Q: Let's open on the surface that the binder covers. The target is a DUF4258 domain-containing protein from bacteria, and the binder is a nanobody. Every structure and every verdict on binding here is computed; nothing has been measured. Residues are numbered sequentially along each chain.
Target sequence: MPTFLSYKEDKMSSFEPPYFEIVTPLGIKVRTTLSHWTKIITIKHPIMAGQENIVKQTLQFPTEIRRSKTDLDVYLYYKYQLPYFVCVVAKHLNRDGFIITAYRTNNIKRGDLIWTT
Starting nanobody: QVQLQESGGGLVQAGGSLRLSCAASGNTISGYQMGWYRQAPGKERELVASISSSGNTKYADSVKGRFTISRDNAKNTVYLQMNSLKPEDTAVYYCAAQGFYYDDDSPEPVPLKEYWGQGTQVTVSS

This is the structural model for those sequences.
Amino acid sequence: MPTFLSYKEDKMSSFEPPYFEIVTPLGIKVRTTLSHWTKIITIKHPIMAGQENIVKQTLQFPTEIRRSKTDLDVYLYYKYQLPYFVCVVAKHLNRDGFIITAYRTNNIKRGDLIWTT
Amino acid sequence: QVQLQESGGGLVQAGGSLRLSCAASGNTISGYQMGWYRQAPGKERELVASISSSGNTKYADSVKGRFTISRDNAKNTVYLQMNSLKPEDTAVYYCAAQGFYYDDDSPEPVPLKEYWGQGTQVTVSS
């Protein structure tokens, strides 16, 4: 339904309670809302439907974290899940952050490596 | 719409320092990633330093340890402190503001239109 959101999700999450929140190895509390998660799994990446647990694990126990080369506040959390990676893309603010998107990939990982197990 | 005005350029001896300022008007810079770029005669414009809206920074290898980018959102201004200047730092320095759009289909932010200042000349004599 909402199709024109850019930073609107940031402001909407101020009024909507978190669907889940995870503190990442970078000490950032990354969250999403049910409305945003629903948009991800119904419109953007349907294969992620029912995959809340792996998204939480990717944020909490990533294999590596990369920083976007273009937006220095965007972080890519990768977790190896045979035969693919799960990537959770988050915008970090101060000590908080929110999920932009989540998906599966077996392609070359993007961004600059900033953290690894 | 953001208008950017650089200042603080000039002539300086090698080993010296300059501080560039970039004053913004028309809108706040608080949501923008700000950057300093430079272009020497006969060369392509290159990134010198970037600072995100939250204060994360990135530097060109050639200036690491010598230059520091900072921002003061209350004054709507971005700075570039330039120390230990070398003749190869001679260039026109430009301030730029970059916004982003977050497309749910893509892991990478989509850059919006950049806004650029007019530039300020920095000349480092040997």
């Amino acid at each position: 339904m909402p199709t024109f959101l850019s930073y609107k999700e940031d402001k909407m999450s101020s009024f909507e309670p978190p669907y889940f929140e995870i503190v990442t190895p970078l000490g950032i509390k990354v969250r999403t809302t049910l409305s945003h998660w629903t948009k991800i799994i119904t419109i953007k990446h349907p294969i992620m439907a029912g995959q809340e647990n792996i998204v939480k694990q990717t944020l909490q126990f990533p294999t590596e974290i990369r920083r976007s080369k273009t937006d220095l506040d965007v972080y890519l959390y990768y977790k190896y899940q045979l035969p693919y990676f799960v990537c959770v893309v988050a915008k970090h603010l101060n000590r908080d952050g929110f999920i932009i998107t989540a998906y599966r990939t077996n392609n070359i990982k993007r961004g600059d490596l900033i953290w690894t197990t | 719409q953001v208008q950017l005005q650089e200042s603080g350029g000039g002539l300086v001896q090698a080993g010296g320092s300059l501080r560039l300022s970039c004053a913004a008007s028309g809108n706040t810079i608080s949501g923008y990633q700000m950057g300093w770029y430079r272009q020497a005669p006969g060369k392509e414009r290159e990134l010198v330093a970037s600072i995100s809206s939250s204060g994360n920074t990135k530097y060109a290898d050639s200036v690491k340890g010598r230059f520091t980018i900072s921002r003061d959102n209350a004054k709507n201004t971005v700075y570039l402190q330039m120390n230990s200047l070398k003749p190869e730092d001679t260039a026109v320095y430009y301030c730029a503001a970059q916004g982003f759009y977050y497309d749910d289909d893509s892991p990478e932010p989509v850059p919006l239109k950049e806004y650029w200042g007019q530039g300020t000349q920095v000349t480092v004599s040997s």
What does that surface offer, and how does the starting design meet it?

A: It is mostly strands and loops, with a little helix at the edge. At its center, the target's Thr70, Asp71, Leu72 and Asp73 form a loop that mixes polar, acidic and greasy character. Around it lie Lys91, Leu93, Ile100 and the basic residues Lys44 and Arg110. In the model, the binder's CDR1 contributes Gln33, whose side chain hydrogen-bonds to the backbone of Thr70 and Leu72. CDR2 brings Ser52, Ser53, Ser54 and Asn56 to Asp73, while Lys58 rests on Leu72. CDR3 supplies Phe100, Tyr102, Asp105, Pro107, Glu108 and Pro109.

Q: Trial 1 makes Ser53Asn in CDR2 and Phe100Val in CDR3. What happens?

A: The pair is predicted to weaken binding, so the starting design remains the best design so far. Ser53 hydrogen-bonds to the target's Asp73, and Phe100 lies against Thr70 and Asp71. The variant gives no reliable pose, so its own contacts can't be read. One plausible factor is that valine lacks phenylalanine's broad ring, but the two substitutions aren't separated.

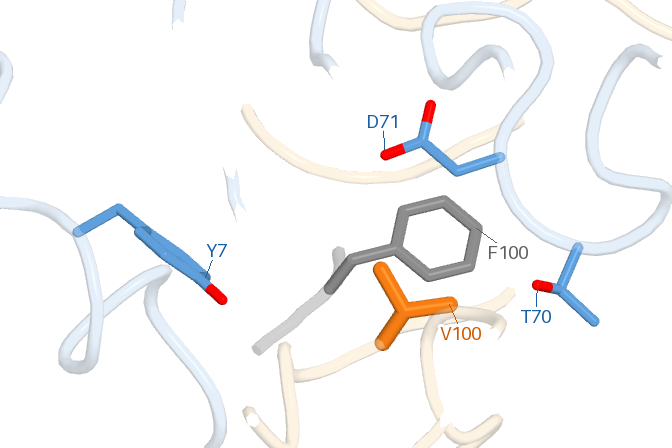
Close-up of Phe100Val, with the old side chain in gray, the new one in orange and the target's Tyr7, Thr70 and Asp71 in blue. The close-ups each come from a single predicted structure, whose polar contacts are dashed; some don't hold up in repeat predictions, and the text doesn't count them.

Q: Trial 2 makes Tyr102Met and Pro109Leu, both in CDR3. How does it fare?

A: It is predicted to weaken binding greatly, and neither substitution is kept. Tyr102 hydrogen-bonds to the target's Asp71 and Lys91 and also touches Ile100; Pro109 sits against Asp71 and Val74. Methionine has neither the ring nor the hydroxyl of tyrosine, which may be part of the loss. With no trustworthy pose for the variant, the share due to Pro109Leu stays unknown.

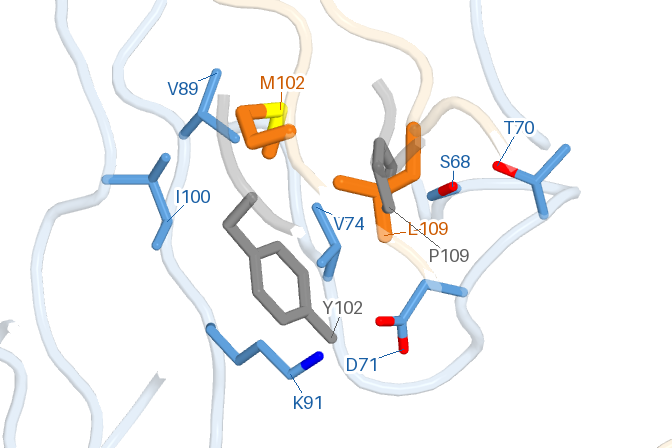
Close-up of Tyr102Met and Pro109Leu near the target's Asp71, Val74, Lys91 and Ile100.

Q: Trial 3 turns to CDR2 with Ser52Thr plus Ser54Glu. What is the outcome?

A: This, too, is predicted to weaken binding by a large margin, and the starting design stands. Both serines hydrogen-bond to the target's Asp73, Ser54 through its backbone as well, and Ser52 also touches Leu72. Glutamate would bring a negative charge close to that aspartate, so repulsion is a likely contributor. The variant's pose is too uncertain to show it.

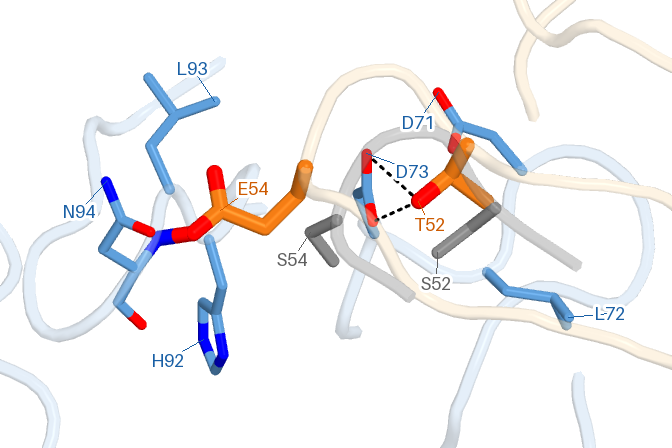
Close-up of Ser52Thr and Ser54Glu beside the target's Leu72, Asp73, His92 and Leu93.

Q: Trial 4 makes Tyr102Phe and Pro111Glu in CDR3. Does binding change?

A: It is predicted to weaken binding greatly, so both are dropped. Phenylalanine keeps the ring of Tyr102 but not the hydroxyl, and so cannot make the side-chain hydrogen bonds to the target's Asp71 and Lys91. That probably matters. Still, Pro111Glu came along, and although Pro111 has no steady contact with the target, its replacement can't be ruled out as a cause.

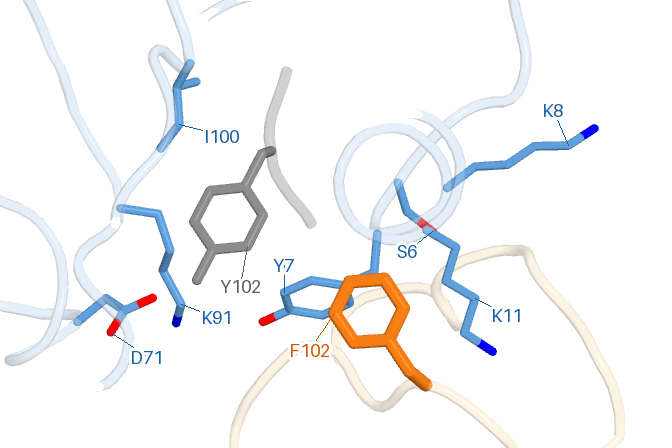
Close-up of Tyr102Phe, laid onto the earlier design's pose, near the target's Asp71, Lys91 and Ile100.

Q: Trial 5 pairs Asn56Leu in CDR2 with Asp105Ala in CDR3. What follows?

A: The pair is predicted to weaken binding, and the best design so far is unchanged. Asn56 hydrogen-bonds to the target's Asp73 and Tyr75 and to the backbone of Leu72, while Asp105 forms a salt bridge with Lys44. Leucine and alanine can replace none of that. Losing both sets of polar contacts at once may explain the result, though no settled pose confirms it.

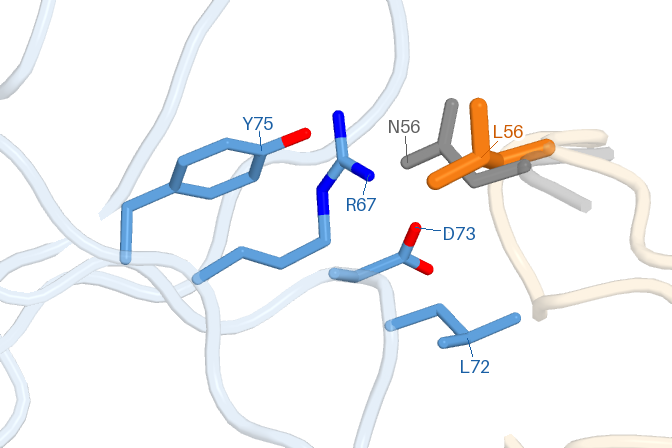
Close-up of Asn56Leu near the target's Arg67, Leu72, Asp73 and Tyr75.

Q: Trial 6 makes Asn56Met and Lys58Arg, both in CDR2. Where does that leave the design?

A: Binding is predicted to stay about the same, and the substitutions are not carried forward. Met56 has only marginal contact with the target's Arg67, Leu72, Asp73 and Tyr75, without the hydrogen bonds of Asn56. Arg58 still touches Leu72, as Lys58 did, and adds contact with Lys69, including a hydrogen bond to its backbone. The gain at one position may offset the loss at the other.

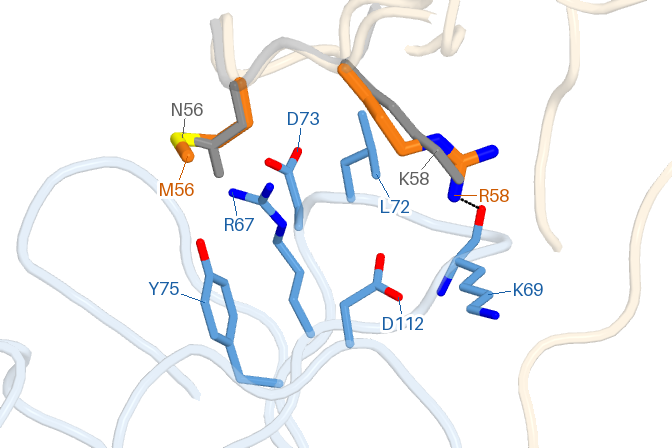
Close-up of Asn56Met and Lys58Arg near the target's Arg67, Lys69, Leu72 and Asp73.

Q: Trial 7 makes Ser53Arg and Lys58Tyr, again in CDR2. How does it compare?

A: It is predicted to strengthen binding, and both substitutions carry forward into a new best design so far. Arg53 keeps a backbone hydrogen bond to the target's Asp73 and now lies against Leu93, despite sitting near the like-charged Lys91. Tyr58 retains the contact with Leu72. Arginine's longer side chain, able to reach Leu93, is a plausible source of the gain, but Lys58Tyr may share the credit.

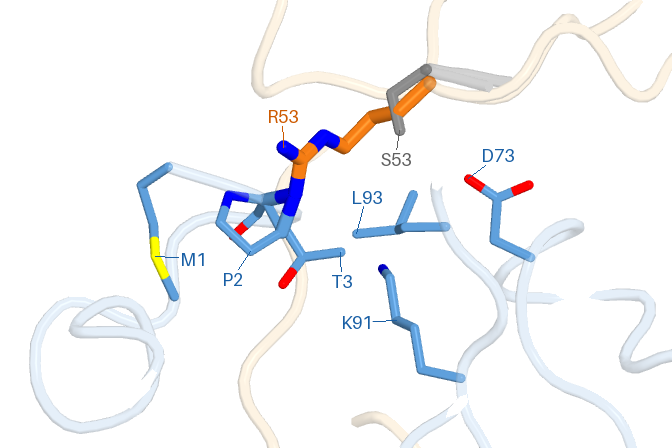
Close-up of Ser53Arg near the target's Asp73, Lys91 and Leu93.

Q: Trial 8 makes Gln33Thr in CDR1 and Arg53Ser in CDR2. What does that do?

A: It is predicted to weaken binding greatly, so Gln33 and Arg53 stay. Arg53Ser restores the starting residue and gives up the reach to the target's Leu93. Gln33 uses its side chain to hydrogen-bond to the backbone of Thr70 and Leu72; threonine is shorter and may not span that distance. The variant has no dependable pose, and the two effects can't be divided.

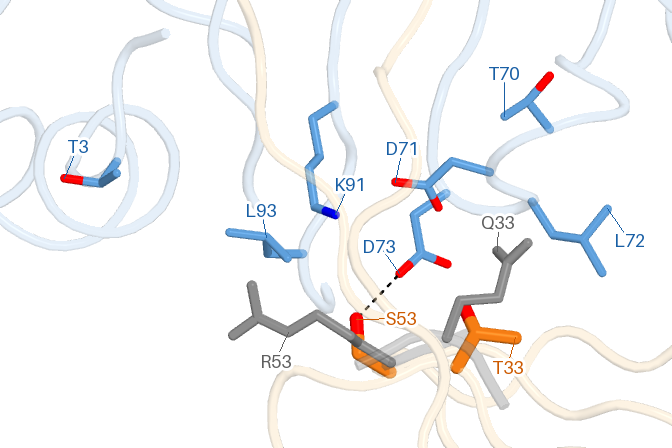
Close-up of Gln33Thr and Arg53Ser near the target's Thr70, Leu72, Asp73 and Leu93.

Q: Trial 9 makes Pro107Gly and Leu112Glu in CDR3. What is predicted?

A: The pair is predicted to strengthen binding, and both join the best design so far. Pro107 had touched the target's Tyr103; Gly107 has only slight contact with its surroundings. Leu112 was marginal against Thr3 and Phe4, and Glu112 has no steady contact. The pose shifts, however, and the backbones of Asp105 and Ser106 gain hydrogen bonds to His45 and Arg110. Glycine's flexibility may help the loop settle this way, though Leu112Glu isn't excluded.

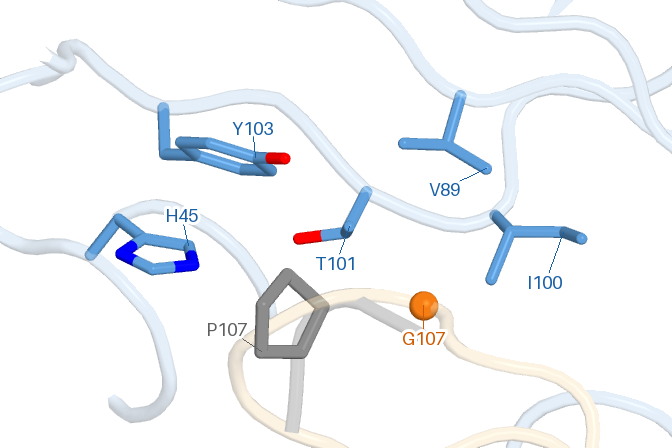
Close-up of Pro107Gly near the target's His45, Val89, Ile100, Thr101 and Tyr103.

Q: Trial 10 makes Phe100Tyr and Pro109Tyr in CDR3. What is the result?

A: It is predicted to weaken binding by a large margin, and neither is adopted. Phe100 rests on the target's Thr70 and Asp71, and Pro109 on Thr70, Asp71 and Val74. Tyrosine is much bulkier than proline, so crowding at position 109 is possible. No firm pose emerges to test that, and Phe100Tyr could also contribute.

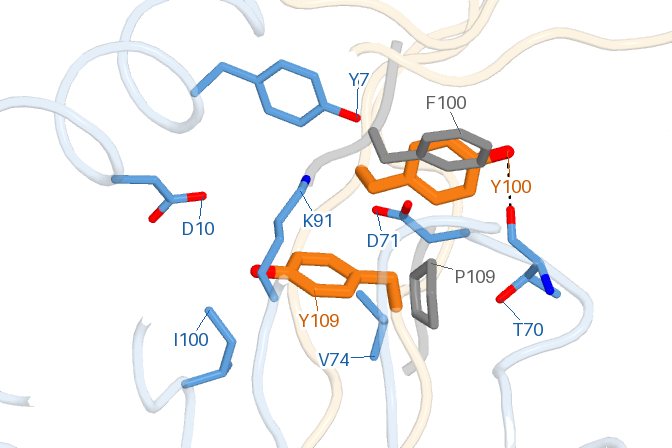
Close-up of Phe100Tyr and Pro109Tyr near the target's Thr70, Asp71 and Val74.

Q: Trial 11 makes Asp105His and Glu112Tyr in CDR3. Is there a change?

A: Binding is predicted to hold about level, so the best design so far keeps Asp105 and Glu112. His105 preserves the backbone hydrogen bond to the target's His45 and adds side-chain contact with it, while Tyr112 now touches Phe4. Because that hydrogen bond comes from the binder's backbone, it may depend little on the side chain. The added contacts bring no predicted benefit.

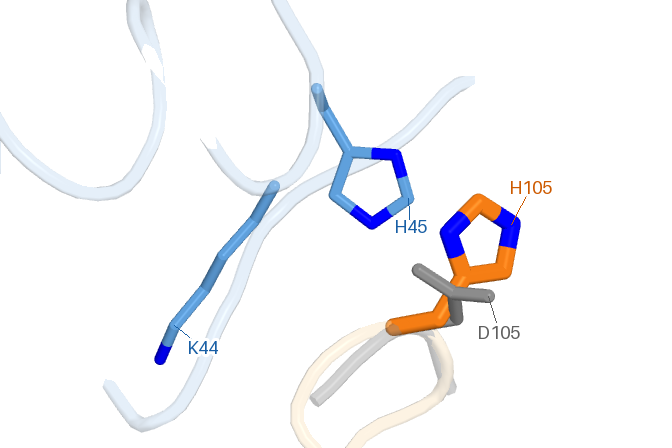
Close-up of Asp105His near the target's Lys44 and His45.

Q: Trial 12 makes Phe100Tyr and Pro109Phe in CDR3. How does this one do?

A: It is predicted to weaken binding greatly, and the best design so far stays put. As in trial 10, a large aromatic replaces the compact Pro109 beside the target's Thr70, Asp71 and Val74, so size is again a reasonable suspect. But Phe100Tyr is present both times, which leaves the cause open, and the pose is again unreliable.

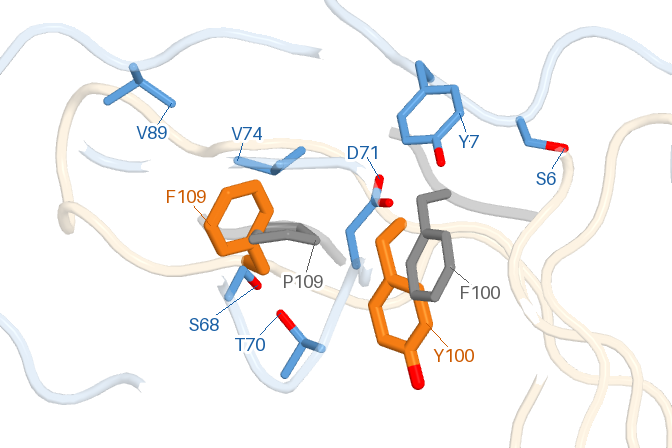
Close-up of Phe100Tyr and Pro109Phe near the target's Ser68, Thr70, Asp71 and Val74.

Q: Trial 13 makes Arg53Asp in CDR2 and Pro109Ala in CDR3. What happens to the interface?

A: The pair is predicted to weaken binding, and Arg53 and Pro109 are retained. Here the pose can be read. Asp53 has only faint contact with the target's Asp73, losing the backbone hydrogen bond and the contact with Leu93. Ala109 still meets Thr70 and Asp71 but no longer Val74. Placing one aspartate near another is probably unfavorable, though the smaller alanine may also cost something.

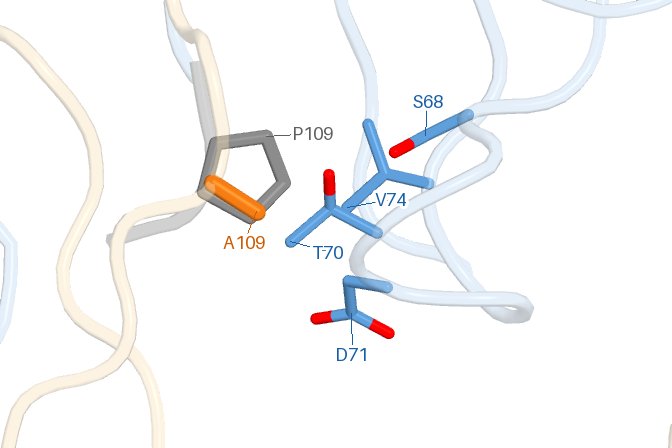
Close-up of Pro109Ala near the target's Ser68, Thr70, Asp71 and Val74.

Q: Trial 14 makes Gly99Thr and Pro111Val in CDR3. What is the verdict?

A: It is predicted to strengthen binding, and both substitutions carry forward. Neither position has steady contact with the target before or after. The one listed gain is that Pro109 now also touches Ser68. That seems a thin explanation; an indirect effect on the loop is possible, but the contacts don't establish it.

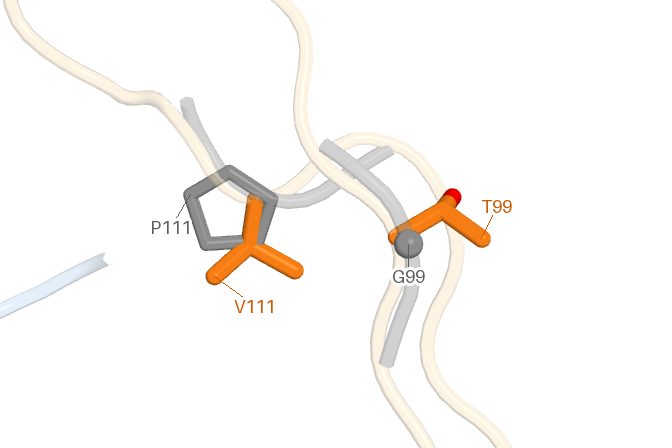
Close-up of Gly99Thr and Pro111Val, with no target residue close enough to be drawn.

Q: Trial 15 makes Tyr102Arg and Asp105Glu in CDR3. How does it turn out?

A: It is predicted to weaken binding greatly, so neither is kept. Tyr102 touches the target's Leu5, Val74 and Ile100 and hydrogen-bonds to Asp71 and Lys91. Arginine loses the aromatic ring and brings positive charge toward Lys91, a likely penalty. The pose is unreliable, and Asp105Glu can't be assessed separately.

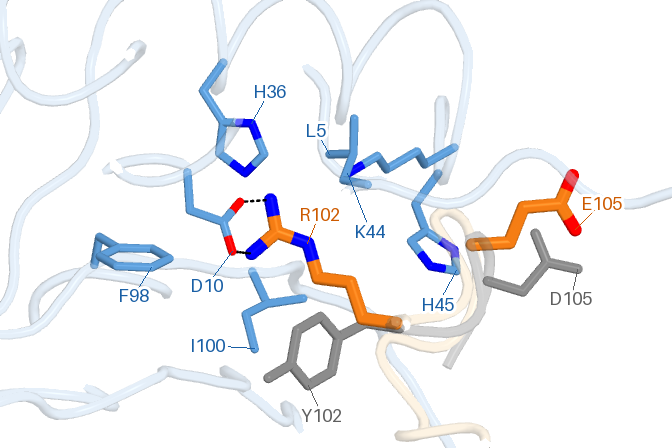
Close-up of Tyr102Arg and Asp105Glu near the target's Leu5, Lys44, His45 and Ile100.

Q: Which design ends up best, and what does this target want from a binder?

A: The best is the design from trial 14, carrying Ser53Arg, Lys58Tyr, Gly99Thr, Pro107Gly, Pro111Val and Leu112Glu. It is predicted to bind far more strongly than the starting nanobody.
Final nanobody: QVQLQESGGGLVQAGGSLRLSCAASGNTISGYQMGWYRQAPGKERELVASISRSGNTYYADSVKGRFTISRDNAKNTVYLQMNSLKPEDTAVYYCAAQTFYYDDDSGEPVVEKEYWGQGTQVTVSS

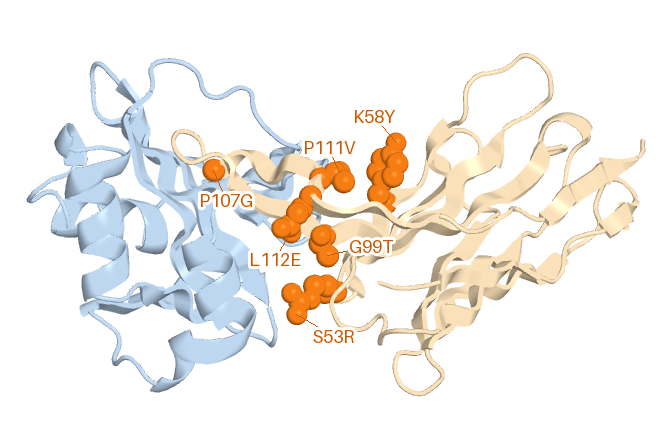
The whole final complex, with the target in pale blue, the binder in pale orange and the side chains that differ from the start as orange spheres.

Q: And the lessons?

A: The predictions favor a polar CDR2 around the target's Asp73: small serines at 52 and 54, and at 53 an arginine, which in the final model also forms a salt bridge with Glu9. Acidic replacements at 53 and 54 both sit in weakened pairs. Gln33 appears worth keeping for its hydrogen bonds to the loop backbone. Asn56 makes several polar contacts, yet methionine was tolerated alongside Lys58Arg, so it isn't strictly required.

In CDR3, Tyr102 looks most demanding: methionine, phenylalanine and arginine all appear in greatly weakened pairs, which favors keeping both ring and hydroxyl. Phe100 and compact Pro109 also seem best left alone, though their replacements were never tested singly. Position 105 accepts histidine in the later pose, and 112 accepts glutamate or tyrosine. The gains that came with changes at 99, 107, 111 and 112 suggest that residues with little or no target contact can still matter, for reasons the contacts leave unclear.